# Point mutations in a minibinder against a clostridial DUF4194 protein

The target was a DUF4194 domain-containing protein from Clostridia.

Target sequence: MTAYTTEEIKISNKIFYYLLKHGELKEDTEELYKSYSENENVTELVKGLGGASECYVNKYGGVVYLIPKEDNDFIGYSKGELKKALCKSGANDKDYYLSQFVILTLLVEFYNSQSVSSKSREYIKVGEFLNIITDRLKDGIERSANNAEGGIAFENILERFEALKSSDTKSTSKTTKEGFINTILDFLDSQGLIYYIKSDDMIKTTKKLDNFMDWNLLNKNNYNRVLKALGEDVNE

Starting binder sequence: MSSSDYSESKLEFLEEIKEQAKPFGLELDDEDEELFVEFFDLFFDDDSDDDEDGEINYEVLVAAMILLLALEKGRR

Backbone model:
């Protein structure tokens, strides 16, 4: 263990406070980001503060993230809180399962690339997104018919989707397919994961979402190269 | 349903999710595992002989599942 300077300790505390407040530290916050990125002692101190505070601190794609550990109730959502955020009040398990299916469909549609590049398209129109969800459900019905048993989650998803009304307008009613999707998109926008551009009925990904997906898509290759250097097994 | 009831491909899928979720401090409970196995069946079928364009990239599906799990611990 090397001795840390007073200045390294001071800026590490500033960085961690910034992360507590904002959840992420981008390159455009130049002083703090450079200190984290260019000074290994600062990196160590900030990661240690995270560990002591039941959080992980990781850098990817020009952003330093603060990620709560599973038992950190202070920062994260419970499943009940998430259900309300995605589906509005009165949500049940069927609403939650459908919301997860909708989100998964969106992610797969943006990032289903046959190459190592992370993203397959730049934007999705909301009307197109509803068609994509519908097509995936048709595929699920076909696959369910080929298997002798359907899963409980799929039955709940299908039942909930079919109970939602179709609308020719930009409905915000929780009883329409369009309104159900709108609530989910509002949530994802509030989390900084998408830009939901209501005037154009358009969905775009954010750098935060792109970085998260790139990290996980490339993790296997980068992980192997880093682990060969030894001393990086703490993540295991 | 327990992990001992899952096929080898589903067990491998769950293990990959658990492995890639570690840097984020994320763990799957039994409900998460059950849901993710069913989503695996809906989005990815390794028993299919069809070589159709538009097959879901396995690594994309794993990354998406980790995002779904991370939403429970999202920063406000």
């Amino acid at each position: 263990m090397t001795a840390y300077t007073t200045e390294e300790i001071k800026i590490s505390n500033k960085i961690f406070y910034y992360l507590l407040k904002h959840g992420e530290l981008k390159e455009d916050t130049e002083e703090l980001y450079k200190s984290y990125s260019e000074n290994e002692n600062v990196t160590e101190l900030v990661k240690g503060l995270g560990g002591a505070s039941e959080c992980y601190v990781n850098k990817y794609g020009g952003v330093v993230y603060l990620i709560p550990k599973e038992d950190n109730d202070f920062i994260g959502y419970s499943k009940g809180e998430l259900k309300k955020a995605l589906c509005k009040s009165g949500a049940n398990d069927k609403d939650y399962y459908l919301s997860q299916f909708v989100i998964l469909t969106l992610l797969v549609e943006f990032y289903n690339s046959q190459s190592v590049s992370s993203k397959s398209r730049e934007y999705i129109k909301v009307g197109e997104f509803l068609n994509i969800i519908t097509d995936r459900l048709k595929d699920g019905i076909e696959r369910s018919a080929n298997n002798a048993e359907g899963g409980i989650a799929f039955e709940n998803i299908l039942e909930r989707f079919e109970a939602l009304k179709s609308s020719d307008t930009k409905s915000t009613s929780k009883t329409t397919k369009e309104g159900f999707i709108n609530t989910i998109l509002d949530f994802l926008d509030s989390q900084g994961l998408i830009y939901y551009i209501k005037s154009d009925d358009m969905i775009k990904t954010t750098k935060k979402l792109d970085n998260f997906m790139d990290w996980n898509l490339l993790n296997k290759n980068n992980y192997n190269r880093v682990l060969k250097a030894l001393g990086e097994d703490v993540n295991e | 349903m327990s992990s001992s009831d899952y096929s080898e491909s589903k067990l491998e899928f769950l293990e990959e999710i658990k492995e890639q979720a570690k840097p984020f401090g994320l763990e799957l409970d039994d409900e998460d595992e059950e849901l993710f196995v069913e989503f695996f069946d809906l989005f990815f079928d390794d028993d299919s002989d069809d070589d159709e364009d538009g097959e879901i990239n396995y690594e994309v599906l794993v990354a998406a599942m980790i995002l779904l799990l991370a939403l429970e611990k999202g920063r406000r």

Every structure and every effect on binding described here was predicted by computation, not measured.

## Trial 1. Asp29→Pro

Binder Asp29, a loop residue that formed a salt bridge with target Lys79, was mutated to proline. The result was a predicted gain, and the variant became the parent sequence. Pro29 only grazed target Glu70, and binder Leu35 lost its contact with target Gln100. These contacts did not explain the gain, although proline may have helped by stiffening the loop before helix 2.

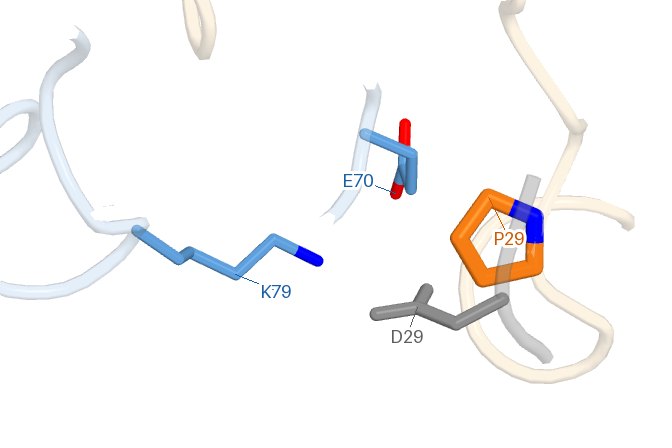
Asp29→Pro, with the old side chain in gray, the new one in orange, and target Glu70 and Lys79 in blue. Throughout, dashed lines are the polar contacts of just the one model drawn; the text goes by what most predictions agree on, which may be fewer bonds.

## Trial 2. Glu38→Gln

Glutamine replaced Glu38 in binder helix 2, which lay against target Gly151 and Ala153 and hydrogen-bonded to the backbone of Ile152, Ala153 and Phe154. The variant came out behind in the prediction and was dropped. Gln38 kept the packing but lost the bond to Ile152. A carboxylate accepts hydrogen bonds through both oxygens, so it probably suited this stretch of backbone better than a neutral amide did.

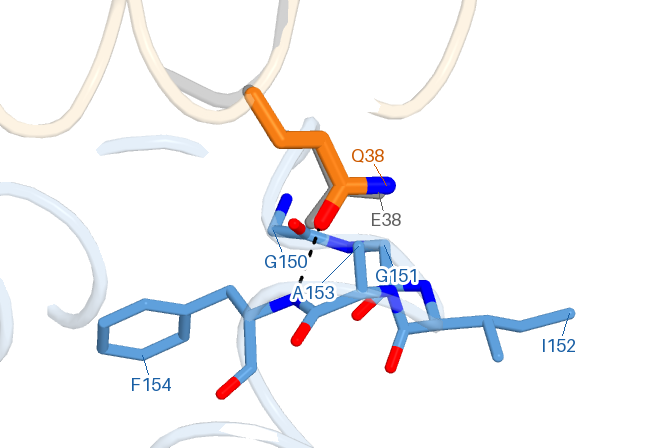
Glu38→Gln beside the target segment from Gly150 to Phe154.

## Trial 3. Phe43→Gly

Phe43, in binder helix 2, nestled among target Phe101, Leu104, Thr105, Val108 and Arg136. Its mutation to glycine gave a predicted loss, and the parent sequence stood. Gly43 made only marginal contact with target Arg143, and binder Glu38 lost its bond to target Phe154. New contacts elsewhere apparently could not make up for removing an aromatic ring from a largely hydrophobic pocket.

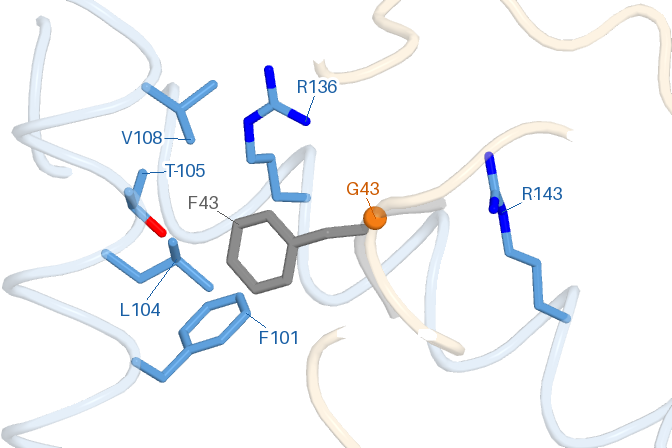
Phe43→Gly with target Phe101, Leu104, Thr105, Val108, Arg136 and Arg143.

## Trial 4. Ile56→Glu

Ile56, early in binder helix 3, rested on target Val108 and was changed to glutamate. This mutation came out ahead in the prediction and was carried forward. Glu56 lay against target Ser113, binder Glu59 reached target Lys220, and the backbone of binder Phe44 gained a hydrogen bond to target Arg143. The benefit may have come from this adjusted fit, or from the general preference for acidic residues near the start of a helix.

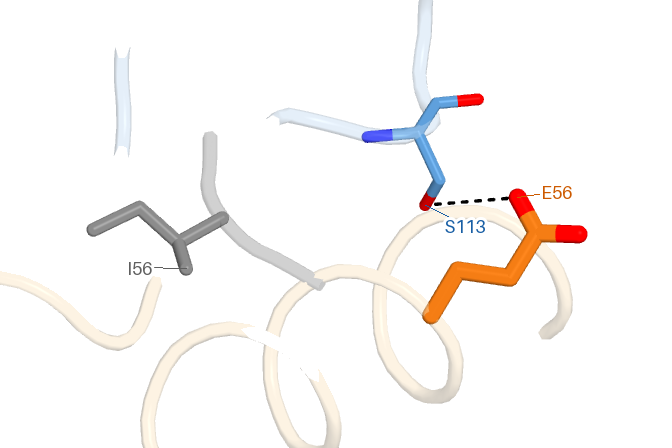
Ile56→Glu near target Ser113, with the old binder superimposed on the new pose.

## Trial 5. Asp41→His

Histidine was substituted for Asp41 in binder helix 2, which bonded through its backbone to target Arg143 and sat near the similarly charged target Glu149. The prediction was essentially unchanged, so aspartate stayed. His41 kept that bond, added another to the Arg143 backbone, and leaned on target Arg143 and Asn147. Binder Glu38, however, lost its bond to target Ala153, which may have offset any benefit.

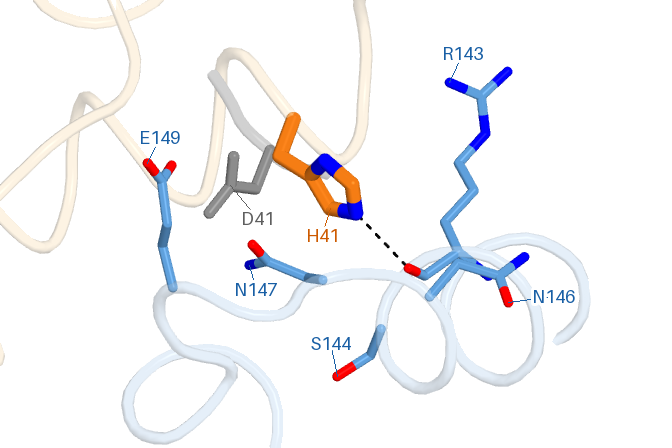
Asp41→His with target Arg143, Asn147 and Glu149.

## Trial 6. Ile66→Val

Ile66, which touched target Phe212 from binder helix 3, was shortened to valine. The variant was about level with the parent sequence in the prediction and was not adopted. Val66 still reached Phe212, suggesting that the extra carbon of isoleucine contributed little.

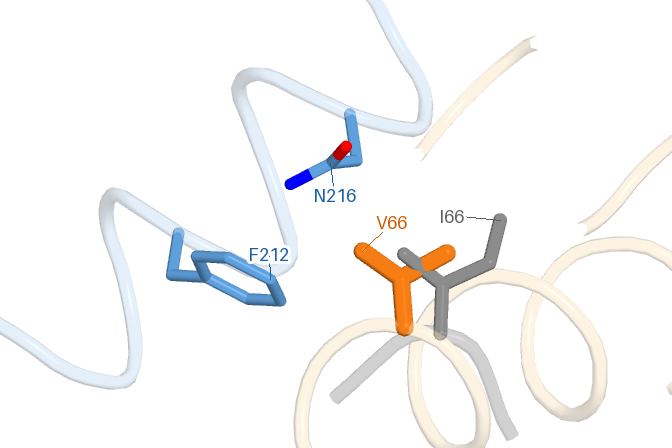
Ile66→Val beside target Phe212 and Asn216.

## Trial 7. Glu38→Arg

Binder Glu38, hydrogen-bonded to the target backbone from Ile152 to Phe154, was next mutated to arginine. A predicted loss followed, and glutamate was retained. Arg38 lay against Phe154 but made none of those bonds. Together with the glutamine variant, this suggested that the site favored a negatively charged hydrogen-bond acceptor, a role that arginine could not fill.

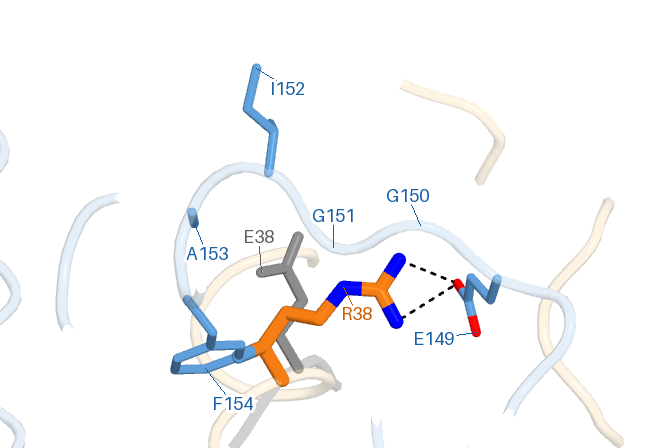
Glu38→Arg beside the target segment from Glu149 to Phe154.

## Trial 8. Ala63→Val

Ala63 in binder helix 3 sat against target Met213 and Asn216. With valine in its place, the design came out behind in the prediction and was set aside. Val63 additionally touched target Phe212 and Leu217, while binder Lys73 and Arg75 lost contacts farther along the chain. The branched side chain may have nudged the helix out of its preferred seating, and valine also favors helices less than alanine does.

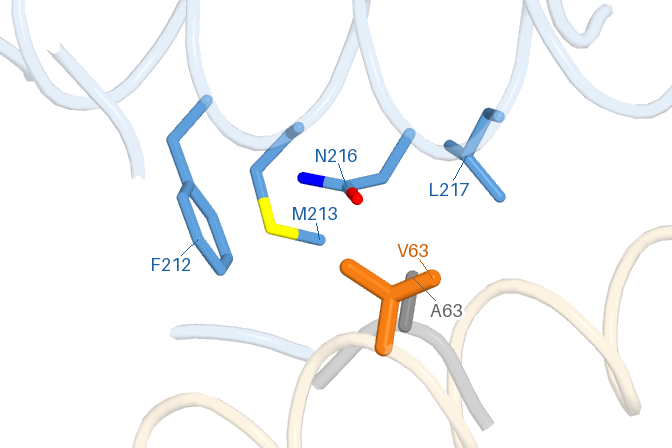
Ala63→Val among target Phe212, Met213, Asn216 and Leu217.

## Trial 9. Glu31→Ala

Alanine replaced Glu31 of binder helix 2, which only brushed target Lys79 in the parent sequence. The mutation produced a predicted loss and was not kept. Ala31 had no persistent contact with the target. So faint an original contact hardly explained the outcome, though longer-range attraction between glutamate and Lys79 may have mattered.

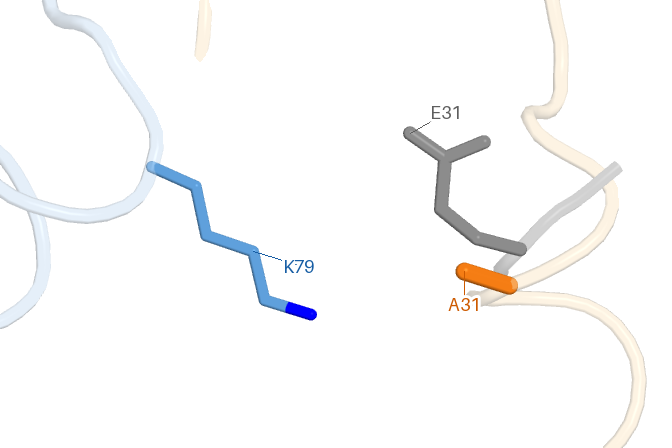
Glu31→Ala near target Lys79.

## Trial 10. Phe44→Leu

Binder Phe44, a loop residue whose backbone hydrogen-bonded to target Arg143, was changed to leucine. The prediction placed the variant behind the parent sequence, which was retained. Leu44 preserved the bond, so the contacts offered no explanation. The aromatic ring may instead have supported the binder's own fold.

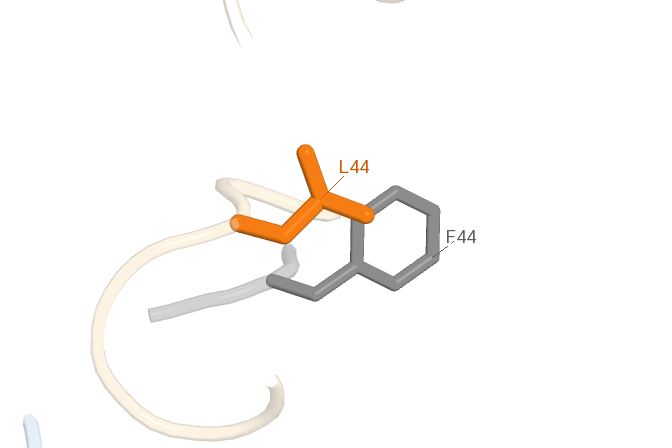
Phe44→Leu, with no target residue near enough to be shown.

## Trial 11. Phe43→Thr

Binder Phe43, seated among target Phe101, Leu104, Thr105, Val108 and Arg136, was this time mutated to threonine. The predicted loss was large, and the variant was discarded. The complex could not be modelled reliably, leaving no new contacts to interpret. As with glycine, a small residue presumably failed to fill the pocket, but why threonine fared worse remained unclear.

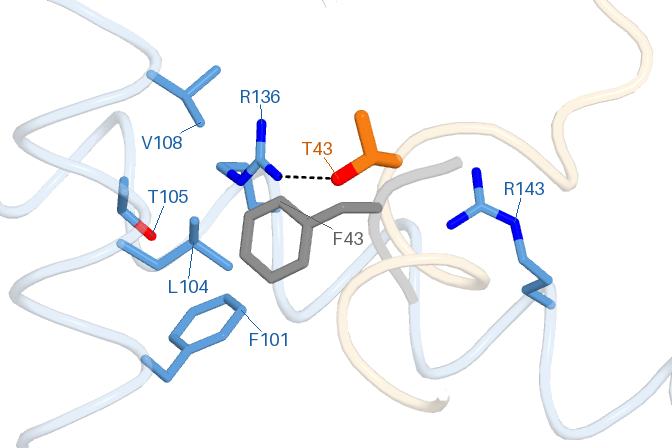
Phe43→Thr with target Phe101, Leu104, Thr105, Val108 and Arg136.

## Trial 12. Leu68→Ser

Serine took the place of Leu68 in binder helix 3, which pressed against target Ile103 and Leu104. This design came out far behind in the prediction, so leucine stayed. No dependable placement on the target emerged. A short polar side chain probably could not cover this nonpolar patch in the core of the interface.

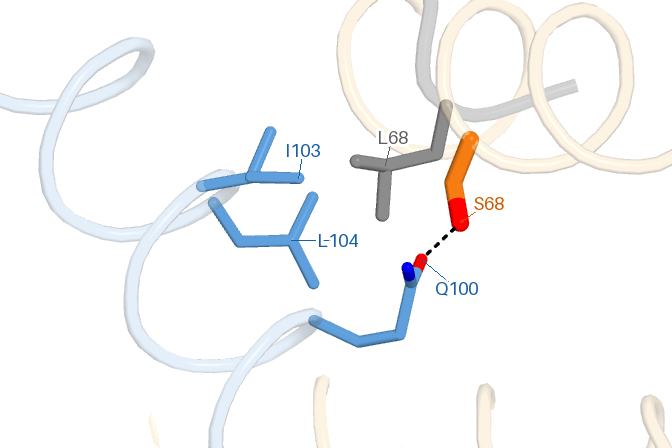
Leu68→Ser with target Gln100, Ile103 and Leu104.

## Trial 13. Glu72→Arg

Glu72 in binder helix 3 formed a salt bridge with target Lys79 and a backbone-to-backbone hydrogen bond with target Tyr77, and lay near the negative charge of target Glu70. Its mutation to arginine brought a predicted gain and entered the parent sequence. Arg72 kept the backbone bond and lay along target Lys79 and Leu82. Relief of the repulsion from Glu70, together with packing by the long side chain, plausibly outweighed the lost salt bridge.

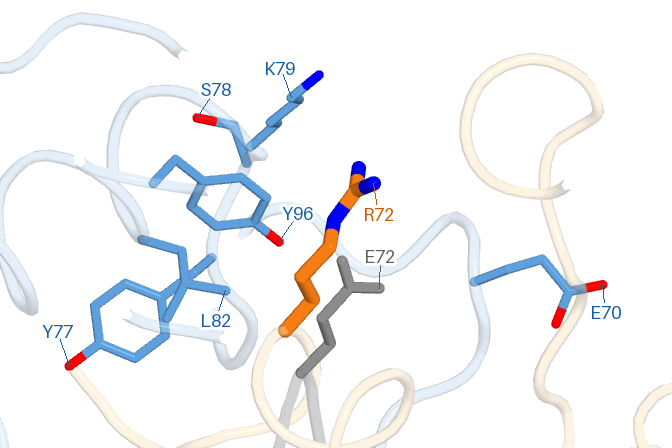
Glu72→Arg with target Glu70, Tyr77, Lys79 and Leu82.

## Trial 14. Leu71→Phe

Leu71, which contacted target Leu82 from binder helix 3, was enlarged to phenylalanine. The outcome was a predicted loss, and the mutation was dropped. Phe71 kept that contact, reached target Phe187, Leu188 and Leu193, and made a backbone bond with target Tyr77. Meanwhile, binder Leu67 parted from target Leu209, and binder Lys73 from target Pro68. Accommodating the ring seemed to cost its neighbors more than it contributed.

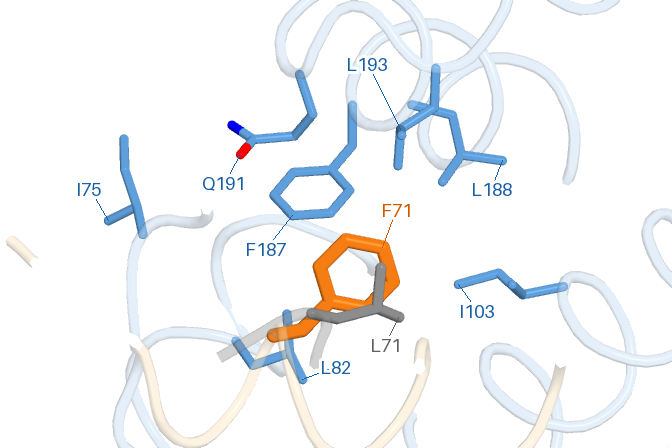
Leu71→Phe among target Leu82, Phe187, Leu188 and Leu193.

## Trial 15. Lys73→Pro

Proline replaced Lys73, late in binder helix 3, which touched target Pro68 and hydrogen-bonded to its backbone. The variant fell far behind in the prediction and was rejected. The binder shifted on the target, bringing Pro73 against target Gly80 and Tyr96, while binder Leu67, Leu71 and Arg72 each lost an interaction. Proline lacks a backbone amide hydrogen and probably distorted this end of the helix.

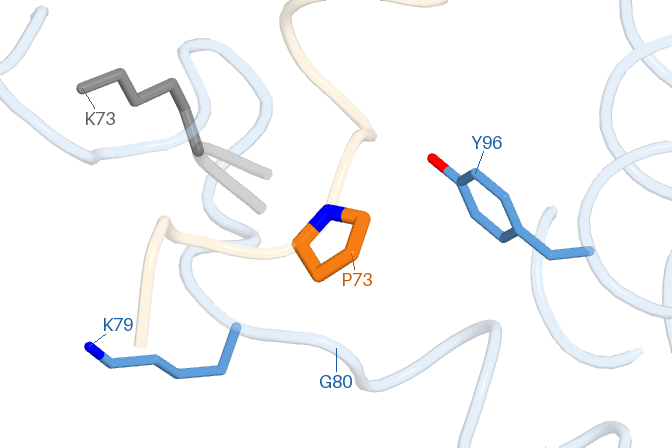
Lys73→Pro near target Lys79, Gly80 and Tyr96, with the old binder superimposed on the new pose.

## Trial 16. Leu35→Glu

Leu35 in binder helix 2 rested against target Tyr97 and was mutated to glutamate. A large predicted loss resulted, leaving the parent sequence in place. Glu35 still touched Tyr97, but binder Phe44, Leu61 and Leu67 lost their respective contacts with target Arg143, Leu104 and Leu209. Partly burying a charge beside the aromatic ring was probably costly and may have unsettled the wider interface.

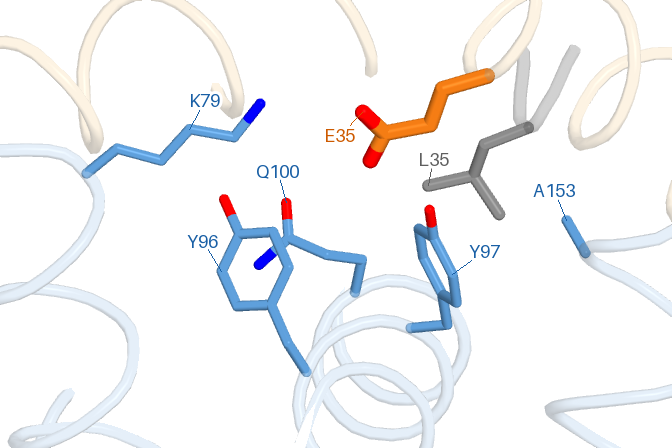
Leu35→Glu with target Lys79, Tyr96, Tyr97, Gln100 and Ala153.

## Trial 17. Glu34→Trp

Glu34 of binder helix 2, in glancing contact with target Ile152, was changed to tryptophan. The prediction showed no appreciable change, and the mutation was not carried forward. Trp34 lay against target Tyr97 and Ala153, and binder Asp32 gained a salt bridge with target Lys79. The position may have been too peripheral for extra packing to matter.

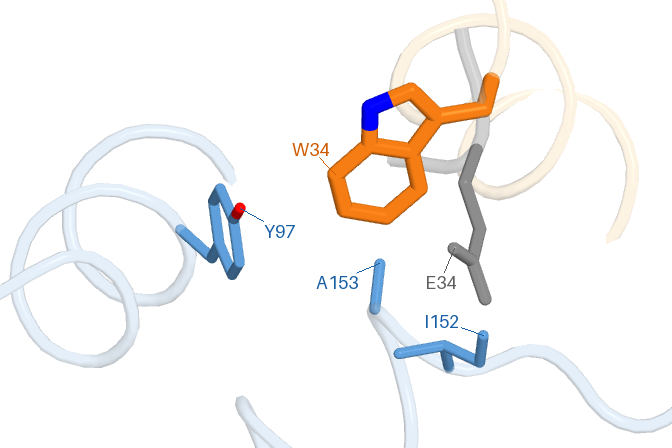
Glu34→Trp beside target Tyr97, Ile152 and Ala153.

## Final design and the target's preferences

The best design carried Asp29→Pro/Ile56→Glu/Glu72→Arg. It came out far ahead of the starting binder in the prediction, and its interface was modelled with confidence.

Final binder sequence: MSSSDYSESKLEFLEEIKEQAKPFGLELPDEDEELFVEFFDLFFDDDSDDDEDGEENYEVLVAAMILLLALRKGRR

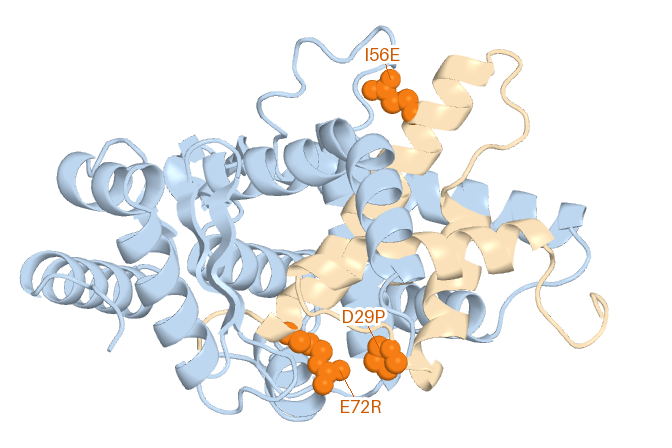
The final complex, with the target in pale blue, the binder in pale orange, and the side chains that differ from the start as orange spheres.

The predictions favored a hydrophobic face shared between binder helices 2 and 3. Its best-supported elements were a nonpolar residue at position 35 against target Tyr97, an aromatic ring at 43 in the pocket around target Phe101 and Val108, and leucine at 68 against target Ile103 and Leu104. Binder Phe39, Leu42 and Leu67 also packed into this interface but were never varied. At binder positions 63 and 71, alanine and leucine were preferred to bulkier residues that touched more of the target, whereas 66 accepted either isoleucine or valine.

Around this core, the predictions favored glutamate at binder position 38 to accept hydrogen bonds from the target backbone at Ile152 to Phe154, and arginine at 72 near target Glu70 and Leu82. They also preferred glutamate at binder positions 31 and 56, and proline at 29 and phenylalanine at 44 in the loops, for less certain reasons. The changes they penalized most were small polar residues at 43 or 68, a negative charge at 35, and proline within helix 3 at 73.